Student: The target is a Clostridium acetyltransferase: MNSYNLTNINHEDFNSFYELMSEAFPPIERRKLENQKKLLENDFYNIVGYKENDRVIAFIASWEFENFNFIEHFAVDNSYRGNGIGSKILKQYLNKYKNKPVFLEVEYPEDNYSKRRIEFYKRLGFSLNDYEYVQPPLEKGNELLPLKIMSYPKESDNKQLNRFRNNVYKHVYKCIEDN

The starting design is a 94-residue minibinder: GLEDKADDILAELGPEVLAFMAMEGYEAMDALVDFTQAVDKAEDEGKLKDEDTKKKLKKLKKKAIKELKKQHKKEKDKKVKEIYKKLIKLVKNY

Structure prediction before any mutation:
């Protein structure tokens, strides 16, 4: 079994990273290439991952805020799934950032895929919060998306969840008009 | 008082309205988040009565009201205009 450790995903890795991002997420859930590349200059934004032969095979793209971290995108290359890599990379991430709670967004548990994703995160110590939340689109003109919020290592209260929403609205989902 | 109503002003709106504001009125949302985050921080630190903190909160409150009024003025949809009008009132009374 291959041993992997978290490494930073830099400008030199960007094309490989964006290829995996594009395979893992439909266009509505990700940024266009130019906008995603601009995030490499954002001091709050961080991409860590596993690389093999200079190729990004798994990554966690997250926002490091003062009071919490937000995992925005988490993907494992399809040919590497089933080897425990997704669980391994997320455990390493949670251990590295254990001083703050970690939040992520999930679809409502209405089909088998969304239920399995929630169960995956629950096995890793995340809790599903009873909180109504709507994600603004990453790019103006796309739909508003109702989602659920999961938090590690425990359920969050409404004050913490409101802080999460306010920070992601301000920093992550800033719908800037075309320029 | 603020202690009794230390709820997030944004919590007075539904989640779809909040997301709509973030999409269509980003500058107003940004200024409002700055204000509410400063209030939350001051409450957590026990500094709501500190004079420098009060001065900062007044400045952020004025900026939030200014940006909300700009958004209200340029908004053409009657329902959305009423939302901004309500929110301006809530911020003024906070």
């Amino acid at each position: 079994m291959n041993s992997y450790n978290l490494t930073n995903i830099n400008h030199e890795d960007f094309n490989s990273f964006y290829e995996l991002m594009s395979e893992a997420f439909p266009p509505i859930e990700r940024r266009k290439l130019e906008n995603q590349k601009k995030l490499l200059e954002n001091d709050f934004y961080n991409i860590v991952g596993y690389k093999e032969n200079d190729r990004v095979i798994a990554f966690i793209a997250s926002w490091e805020f003062e009071n919490f971290n937000f995992i925005e995108h988490f993907a494992v290359d399809n040919s590497y799934r089933g080897n425990g890599i997704g669980s391994k990379i997320l455990k390493q991430y949670l251990n590295k950032y254990k001083n703050k709670p970690v939040f992520l967004e999930v679809e409502y548990p209405e089909d088998n895929y969304s239920k399995r994703r929630i169960e995956f995160y629950k096995r890793l110590g995340f809790s599903l919060n009873d909180y109504e939340y709507v994600q603004p689109p990453l790019e103006k003109g796309n739909e508003l998306l109702p989602l659920k919020i999961m938090s590690y290592p425990k359920e969050s209260d409404n004050k913490q969840l409101n802080r999460f929403r306010n920070n992601v609205y301000k920093h992550v989902y800033k719908c800037i008009e075309d320029n | 008082g603020l202690e009794d109503k230390a709820d997030d002003i944004l919590a007075e709106l539904g989640p779809e309205v909040l997301a709509f504001m973030a999409m269509e009125g980003y500058e107003a949302m940004d200024a409002l988040v700055d204000f509410t985050q400063a209030v939350d921080k001051a409450e957590d630190e026990g500094k709501l009565k500190d004079e420098d903190t009060k001065k900062k909160l007044k400045k952020l409150k004025k900026k939030a009201i200014k940006e909300l009024k700009k958004q209200h003025k340029k908004e053409k949809d009657k329902k959305v205009k009423e939302i901004y009008k309500k929110l301006i009132k809530l911020v003024k009374n906070y």

How does it sit?

Tutor: The structures and effects on binding are all computed, not measured. The binder's helix 2 lays Pro15, Leu18, Ala19, Ala22 and Met23 across a target surface that includes Val134, Leu144, Arg165 and Tyr169. Helix 3 brings Tyr26, Val33, Gln37 and several aspartates against the target's basic stretch from Lys159 to Lys174. This design is our first baseline.

Student: What happens with aspartate in place of Gln37 and glutamine in place of Asp44?

Tutor: Predicted binding is reduced. In the baseline, Gln37 hydrogen-bonds to the target's Asn167, and Asp44 forms salt bridges with its Lys159 and Arg163. Neutral glutamine cannot form such bridges, which may matter, but the candidate has no reliable placement from which to read new contacts.

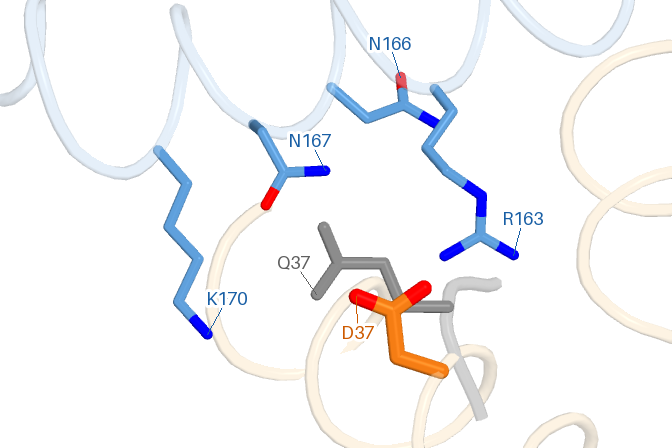
Aspartate (orange) in place of Gln37 (gray), with the target's Arg163, Asn166, Asn167 and Lys170 in blue. Only one of the repeated predictions is pictured each time, with dashes for its possible hydrogen bonds; a bond that most other predictions lack is treated as absent in the text.

Student: And leucine in place of Ala22, with aspartate in place of Tyr26?

Tutor: The modelled interaction gets weaker. Ala22 rests against the target's Tyr169, while Tyr26 lies along its Lys170 and Lys174 and hydrogen-bonds to the Lys170 backbone. Aspartate probably lacks the reach to do that, though the new arrangement is uncertain.

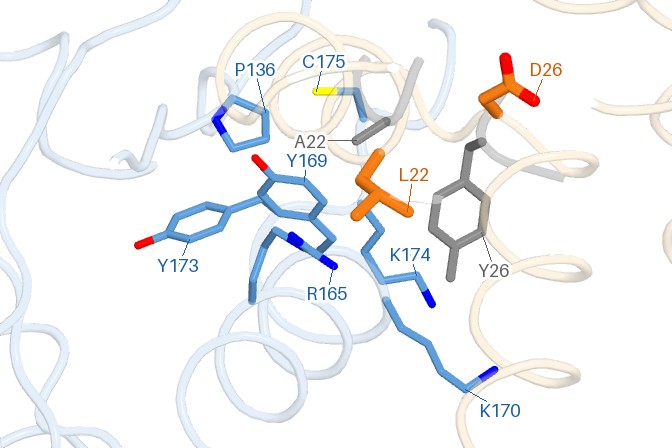
Aspartate in place of Tyr26 and leucine in place of Ala22, overlaid on the baseline pose by target Tyr169, Lys170 and Lys174.

Student: Tyrosine in place of Asp8 and glutamate in place of Gln37?

Tutor: Predicted affinity falls sharply, with no dependable docking. Asp8, in helix 1, has no consistent target partner. Glutamate lacks the amide donor that Gln37 may offer the target's Asn167, but either replacement could be responsible.

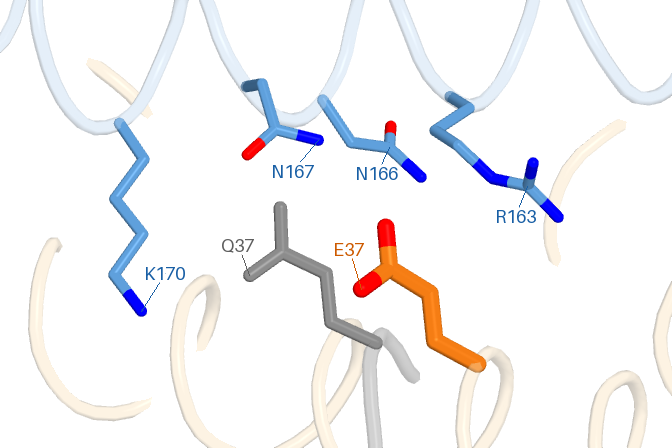
Glutamate in place of Gln37, with target Asn166, Asn167 and Lys170.

Student: What about isoleucine in place of Leu18 and lysine in place of Asp30?

Tutor: That candidate comes out far behind in the prediction. Leu18 leans on the target's Arg165, and Asp30 pairs with its Lys170. The new contacts are unresolved, but a lysine facing that basic patch would plausibly be repelled.

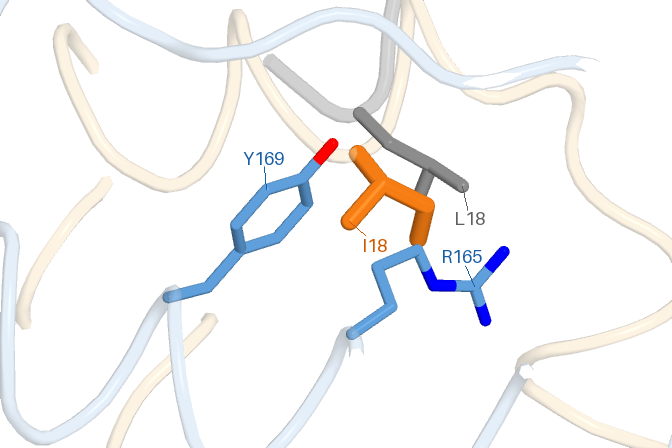
Isoleucine in place of Leu18, with target Arg165 and Tyr169.

Student: Suppose isoleucine in place of Leu18 comes with glutamate in place of Lys56.

Tutor: Predicted binding is again greatly reduced, and the pose is uncertain. Lys56, in helix 4, makes no regular contact with the target. Isoleucine branches closer to the backbone and might meet the target's Arg165 differently, but it is never tested alone, so the cause stays open.

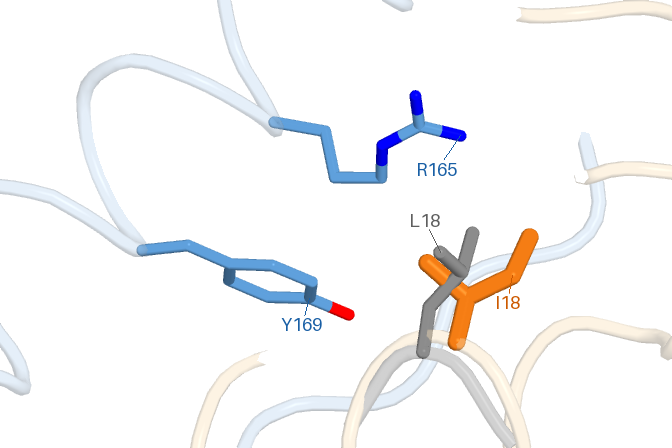
Isoleucine in place of Leu18, beside target Arg165 and Tyr169.

Student: Tryptophan in place of both Asp8 and Met23, plus glutamine in place of Asp34?

Tutor: The modelled interaction gets much weaker, leaving no trustworthy pose. Flexible Met23 fits among the target's Pro137, Leu144 and Cys175, where a rigid indole may not. Glutamine also removes the charge that pairs Asp34 with the target's Lys170.

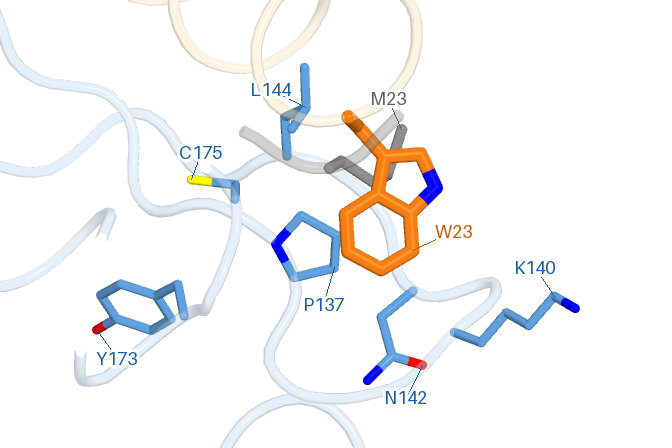
Tryptophan in place of Met23, with target Pro137, Leu144 and Cys175.

Student: How about phenylalanine in place of Pro15, glutamine in place of Tyr26 and tryptophan in place of Asp34?

Tutor: Together they are expected to reduce affinity. Pro15 sits on the target's loop from Glu132 to Val134. Its compact ring, the aromatic surface of Tyr26 and the charge of Asp34 all go at once, and the uncertain placement cannot show which matters.

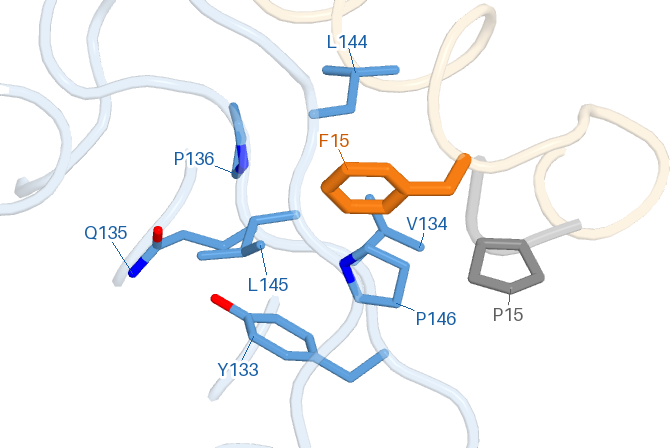
Phenylalanine in place of Pro15, overlaid on the baseline pose by target Tyr133, Val134 and Leu144.

Student: Threonine in place of Gln37 and tyrosine in place of Glu43?

Tutor: Predicted affinity falls. Glu43, in helix 3, has no steady partner on the target. Threonine may be too short to reach the target's Asn167 and suits a helix less well than glutamine, although no clear pose confirms this.

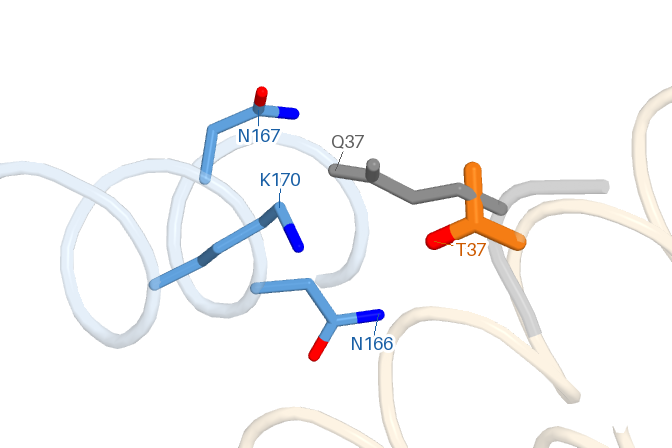
Threonine in place of Gln37, with target Asn166, Asn167 and Lys170.

Student: And methionine in place of Pro15, with tryptophan in place of Ala19?

Tutor: This pair lands far behind in the prediction and cannot be placed reliably. Both original residues are small and touch the target's Val134, and Ala19 also meets its Leu144. Larger side chains may hold helix 2 away from those loop residues.

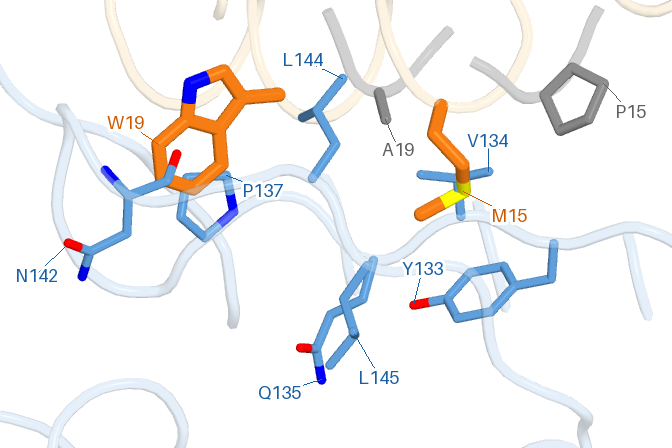
Tryptophan in place of Ala19 and methionine in place of Pro15, overlaid on the baseline pose by target Val134 and Leu144.

Student: Isoleucine in place of Ala19 and arginine in place of Glu24?

Tutor: Predicted binding is strongly reduced. Glu24, in helix 2, forms a salt bridge with the target's Lys140, which arginine cannot do, and isoleucine may crowd the target's Val134. Both ideas are inferences, since the new contacts are unclear.

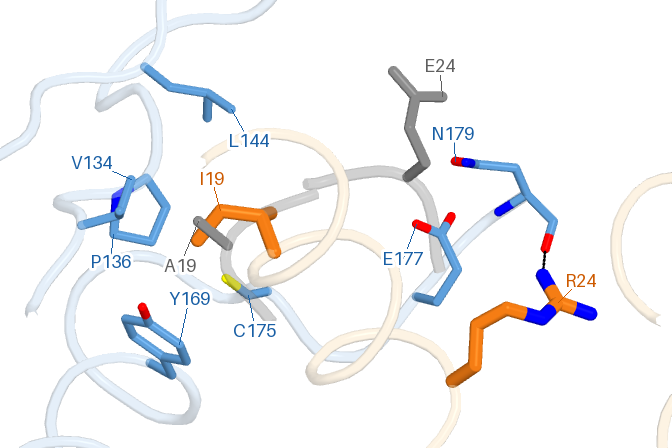
Isoleucine in place of Ala19 and arginine in place of Glu24, with target Val134, Leu144 and Glu177.

Student: What of aspartate in place of Glu24 and serine in place of Thr36?

Tutor: Predicted affinity drops steeply, without a settled pose. A shorter acid might miss the target's Lys140, while Thr36, in helix 3, only grazes its Asn166. These contacts hardly explain so large a loss.

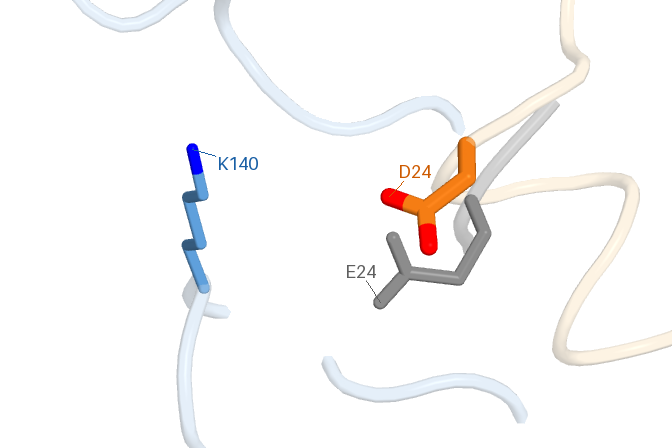
Aspartate in place of Glu24, with target Lys140.

Student: Aspartate in place of Ala22 and tryptophan in place of Met23?

Tutor: The modelled interaction weakens, and the docking is doubtful. Burying a charge against the target's Tyr169 would probably be costly, and tryptophan may again fit poorly where methionine meets the target's Pro137 and Cys175.

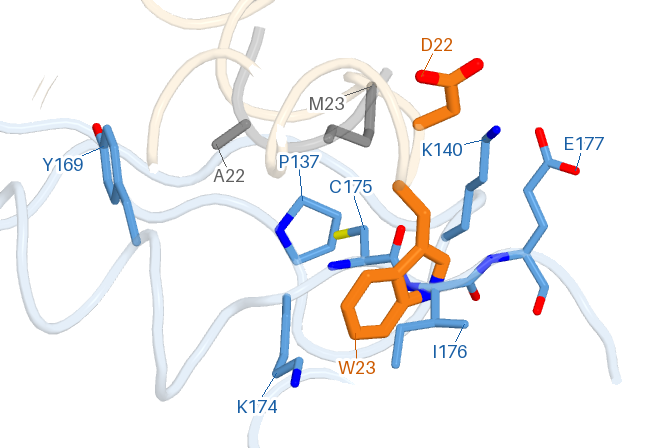
Tryptophan in place of Met23 and aspartate in place of Ala22, overlaid on the baseline pose by target Pro137, Tyr169 and Cys175.

Student: And lysine in place of Phe20, with glutamate in place of Asp40?

Tutor: Predicted binding is greatly improved, and this becomes the baseline. In helix 2, Phe20 only brushes the target's Leu144, whereas Lys20 lies against it. In helix 3, Asp40 scarcely reaches the target's Arg163, whereas Glu40, one carbon longer, bridges to both Arg163 and Lys159. Helix 1 also engages: Glu3 pairs with the target's Arg163, and Asp7 with its Arg165 while touching its Asn162.

Meanwhile Ala19 leaves the target's Leu144, Glu24 loses its salt bridge and Tyr26 loses its hydrogen bond. The added charge pairs plausibly outweigh these losses, but neither replacement can take sole credit.

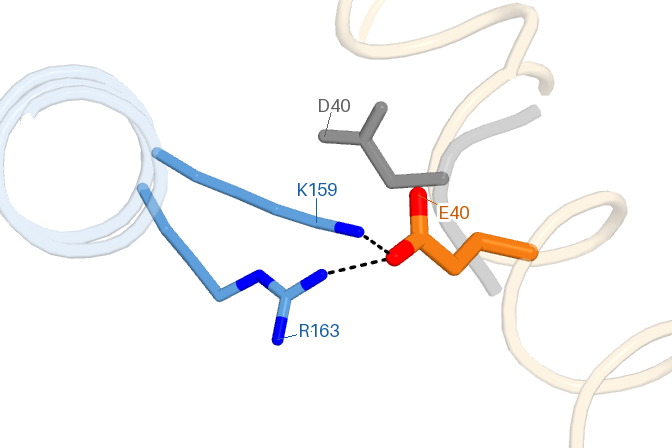
Glutamate in place of Asp40, with target Lys159 and Arg163.

Student: On that baseline, what about alanine in place of Asp30 and tyrosine in place of Lys41?

Tutor: Predicted affinity rises, so both carry forward. In the preceding design, Asp30 touches the target's Lys170 and pairs with its Lys174, while Lys41, also in helix 3, pairs with the target's Glu66. Ala30 keeps only the Lys170 contact, and Tyr41 just skims that glutamate. Two salt bridges go, yet Tyr26 settles back onto the target's Lys170 and regains the backbone hydrogen bond. Perhaps small, helix-favoring alanine helps it do so.

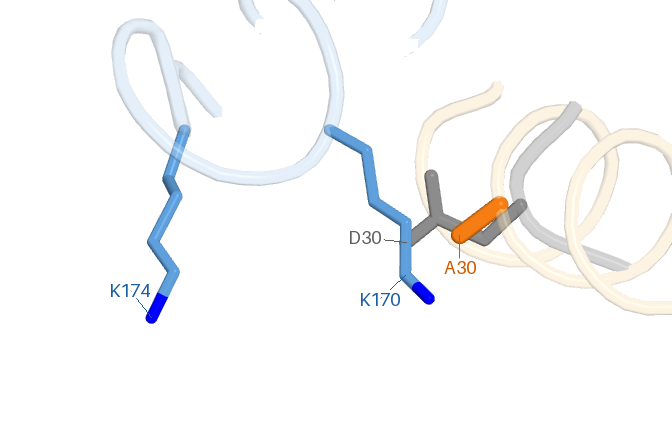
Alanine in place of Asp30, with target Lys170 and Lys174.

Student: Histidine in place of Asp4 and leucine in place of Ala30?

Tutor: The candidate comes out far behind in the prediction. Asp4, in helix 1, has a salt bridge with the target's Lys159, whereas His4 finds no lasting contact. Leu30 touches the target's Lys170 as alanine does, so the lost bridge is the likelier cause, though leucine's bulk may contribute.

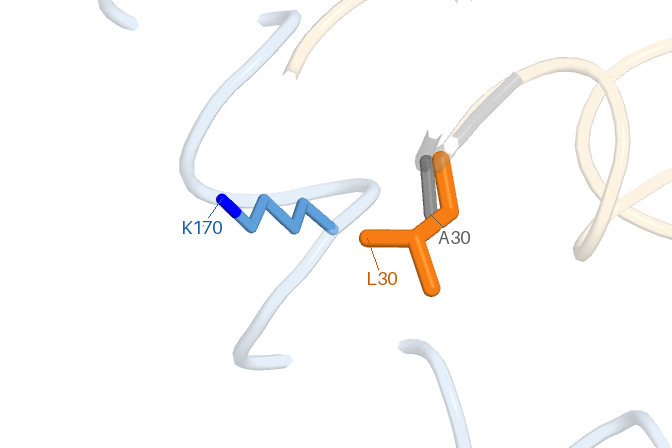
Leucine in place of Ala30, with target Lys170.

Student: How about asparagine in place of Asp4 and leucine in place of Ala22?

Tutor: The modelled interaction gets much weaker. Asparagine resembles aspartate without the charge, and it hardly meets the target's Lys159. Leu22 keeps alanine's contact with the target's Tyr169, but neighboring Met23 loses contact with its Pro136. Either disturbance could matter.

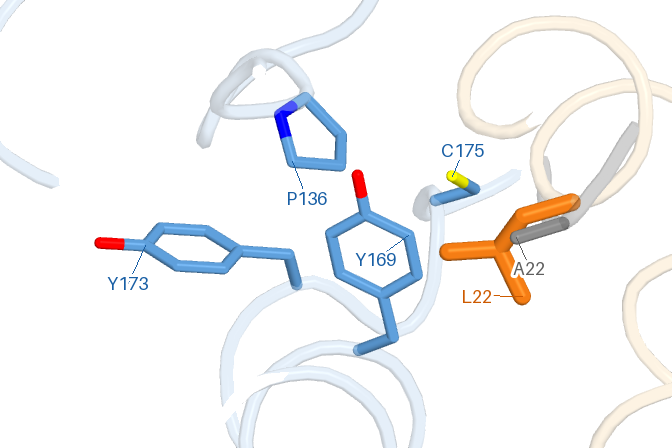
Leucine in place of Ala22, with target Pro136, Tyr169 and Cys175.

Student: And isoleucine in place of Leu18, phenylalanine in place of Ala22 and lysine in place of Tyr41?

Tutor: These are expected to enhance affinity, and all three enter the baseline. Ile18 keeps leucine's contact with the target's Arg165. Phe22 reaches the target's Asn166 as well as Tyr169, and Lys41 restores the salt bridge to the target's Glu66. Asp4 and Ala19 also gain packing against the target's Lys159 and Tyr169, respectively. A flat ring may suit position 22 better than branched leucine, though the effects cannot be separated. Isoleucine at 18 is evidently tolerated here, despite appearing in two losing candidates.

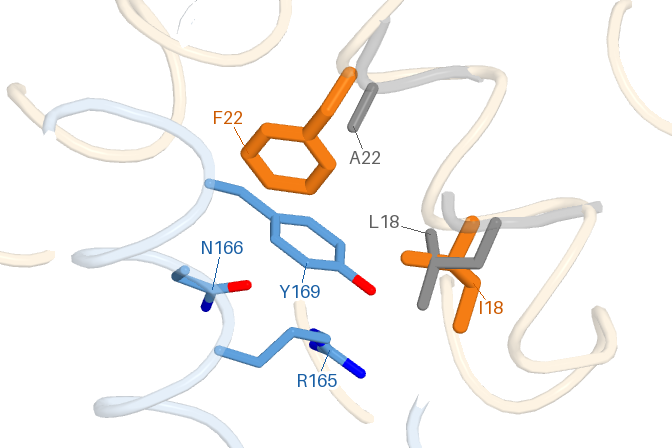
Phenylalanine in place of Ala22 and isoleucine in place of Leu18, with target Arg165, Asn166 and Tyr169.

Student: Which design ranks highest overall?

Tutor: That last candidate, with a confidently modelled interface and predicted binding far above the start. It differs from the starting design by Ile18, Lys20, Phe22, Ala30 and Glu40: GLEDKADDILAELGPEVIAKMFMEGYEAMAALVDFTQAVEKAEDEGKLKDEDTKKKLKKLKKKAIKELKKQHKKEKDKKVKEIYKKLIKLVKNY

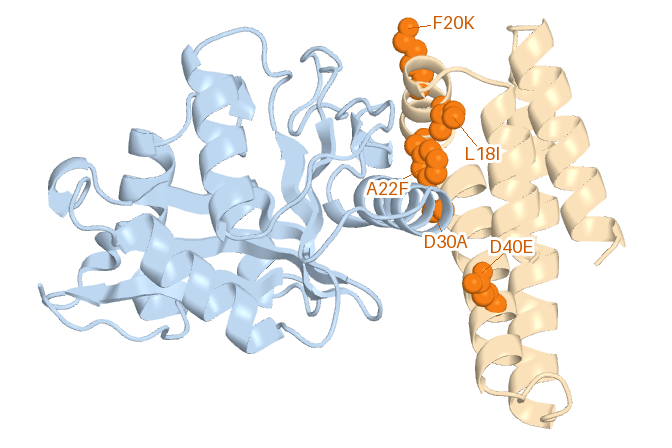
The final complex, with the target pale blue, the binder pale orange and side chains that differ from the start as orange spheres.

Student: So what does this target want from a binder?

Tutor: The predictions favor acids facing its basic helix: binder Glu3, Asp4, Asp7 and the long Glu40 against target Lys159, Arg163 and Arg165, and Asp34 against target Lys170. Binder Lys41 complements the target's Glu66.

They also favor close packing along helix 2, with compact Pro15 and Ala19, an aliphatic residue at 18, Lys20 on target Leu144, an aromatic ring at 22 on target Tyr169, and flexible Met23 among the target's loops. In helix 3, they favor Tyr26 and a small residue at 30 beside target Lys170.

They disfavor candidates that neutralize binder Asp4 or Asp34, enlarge positions 15, 19 or 23, replace Tyr26 or Gln37, put leucine or aspartate at 22, or put lysine or leucine at 30. Every candidate combines replacements, so each of these preferences is an inference that may depend on the neighboring residues.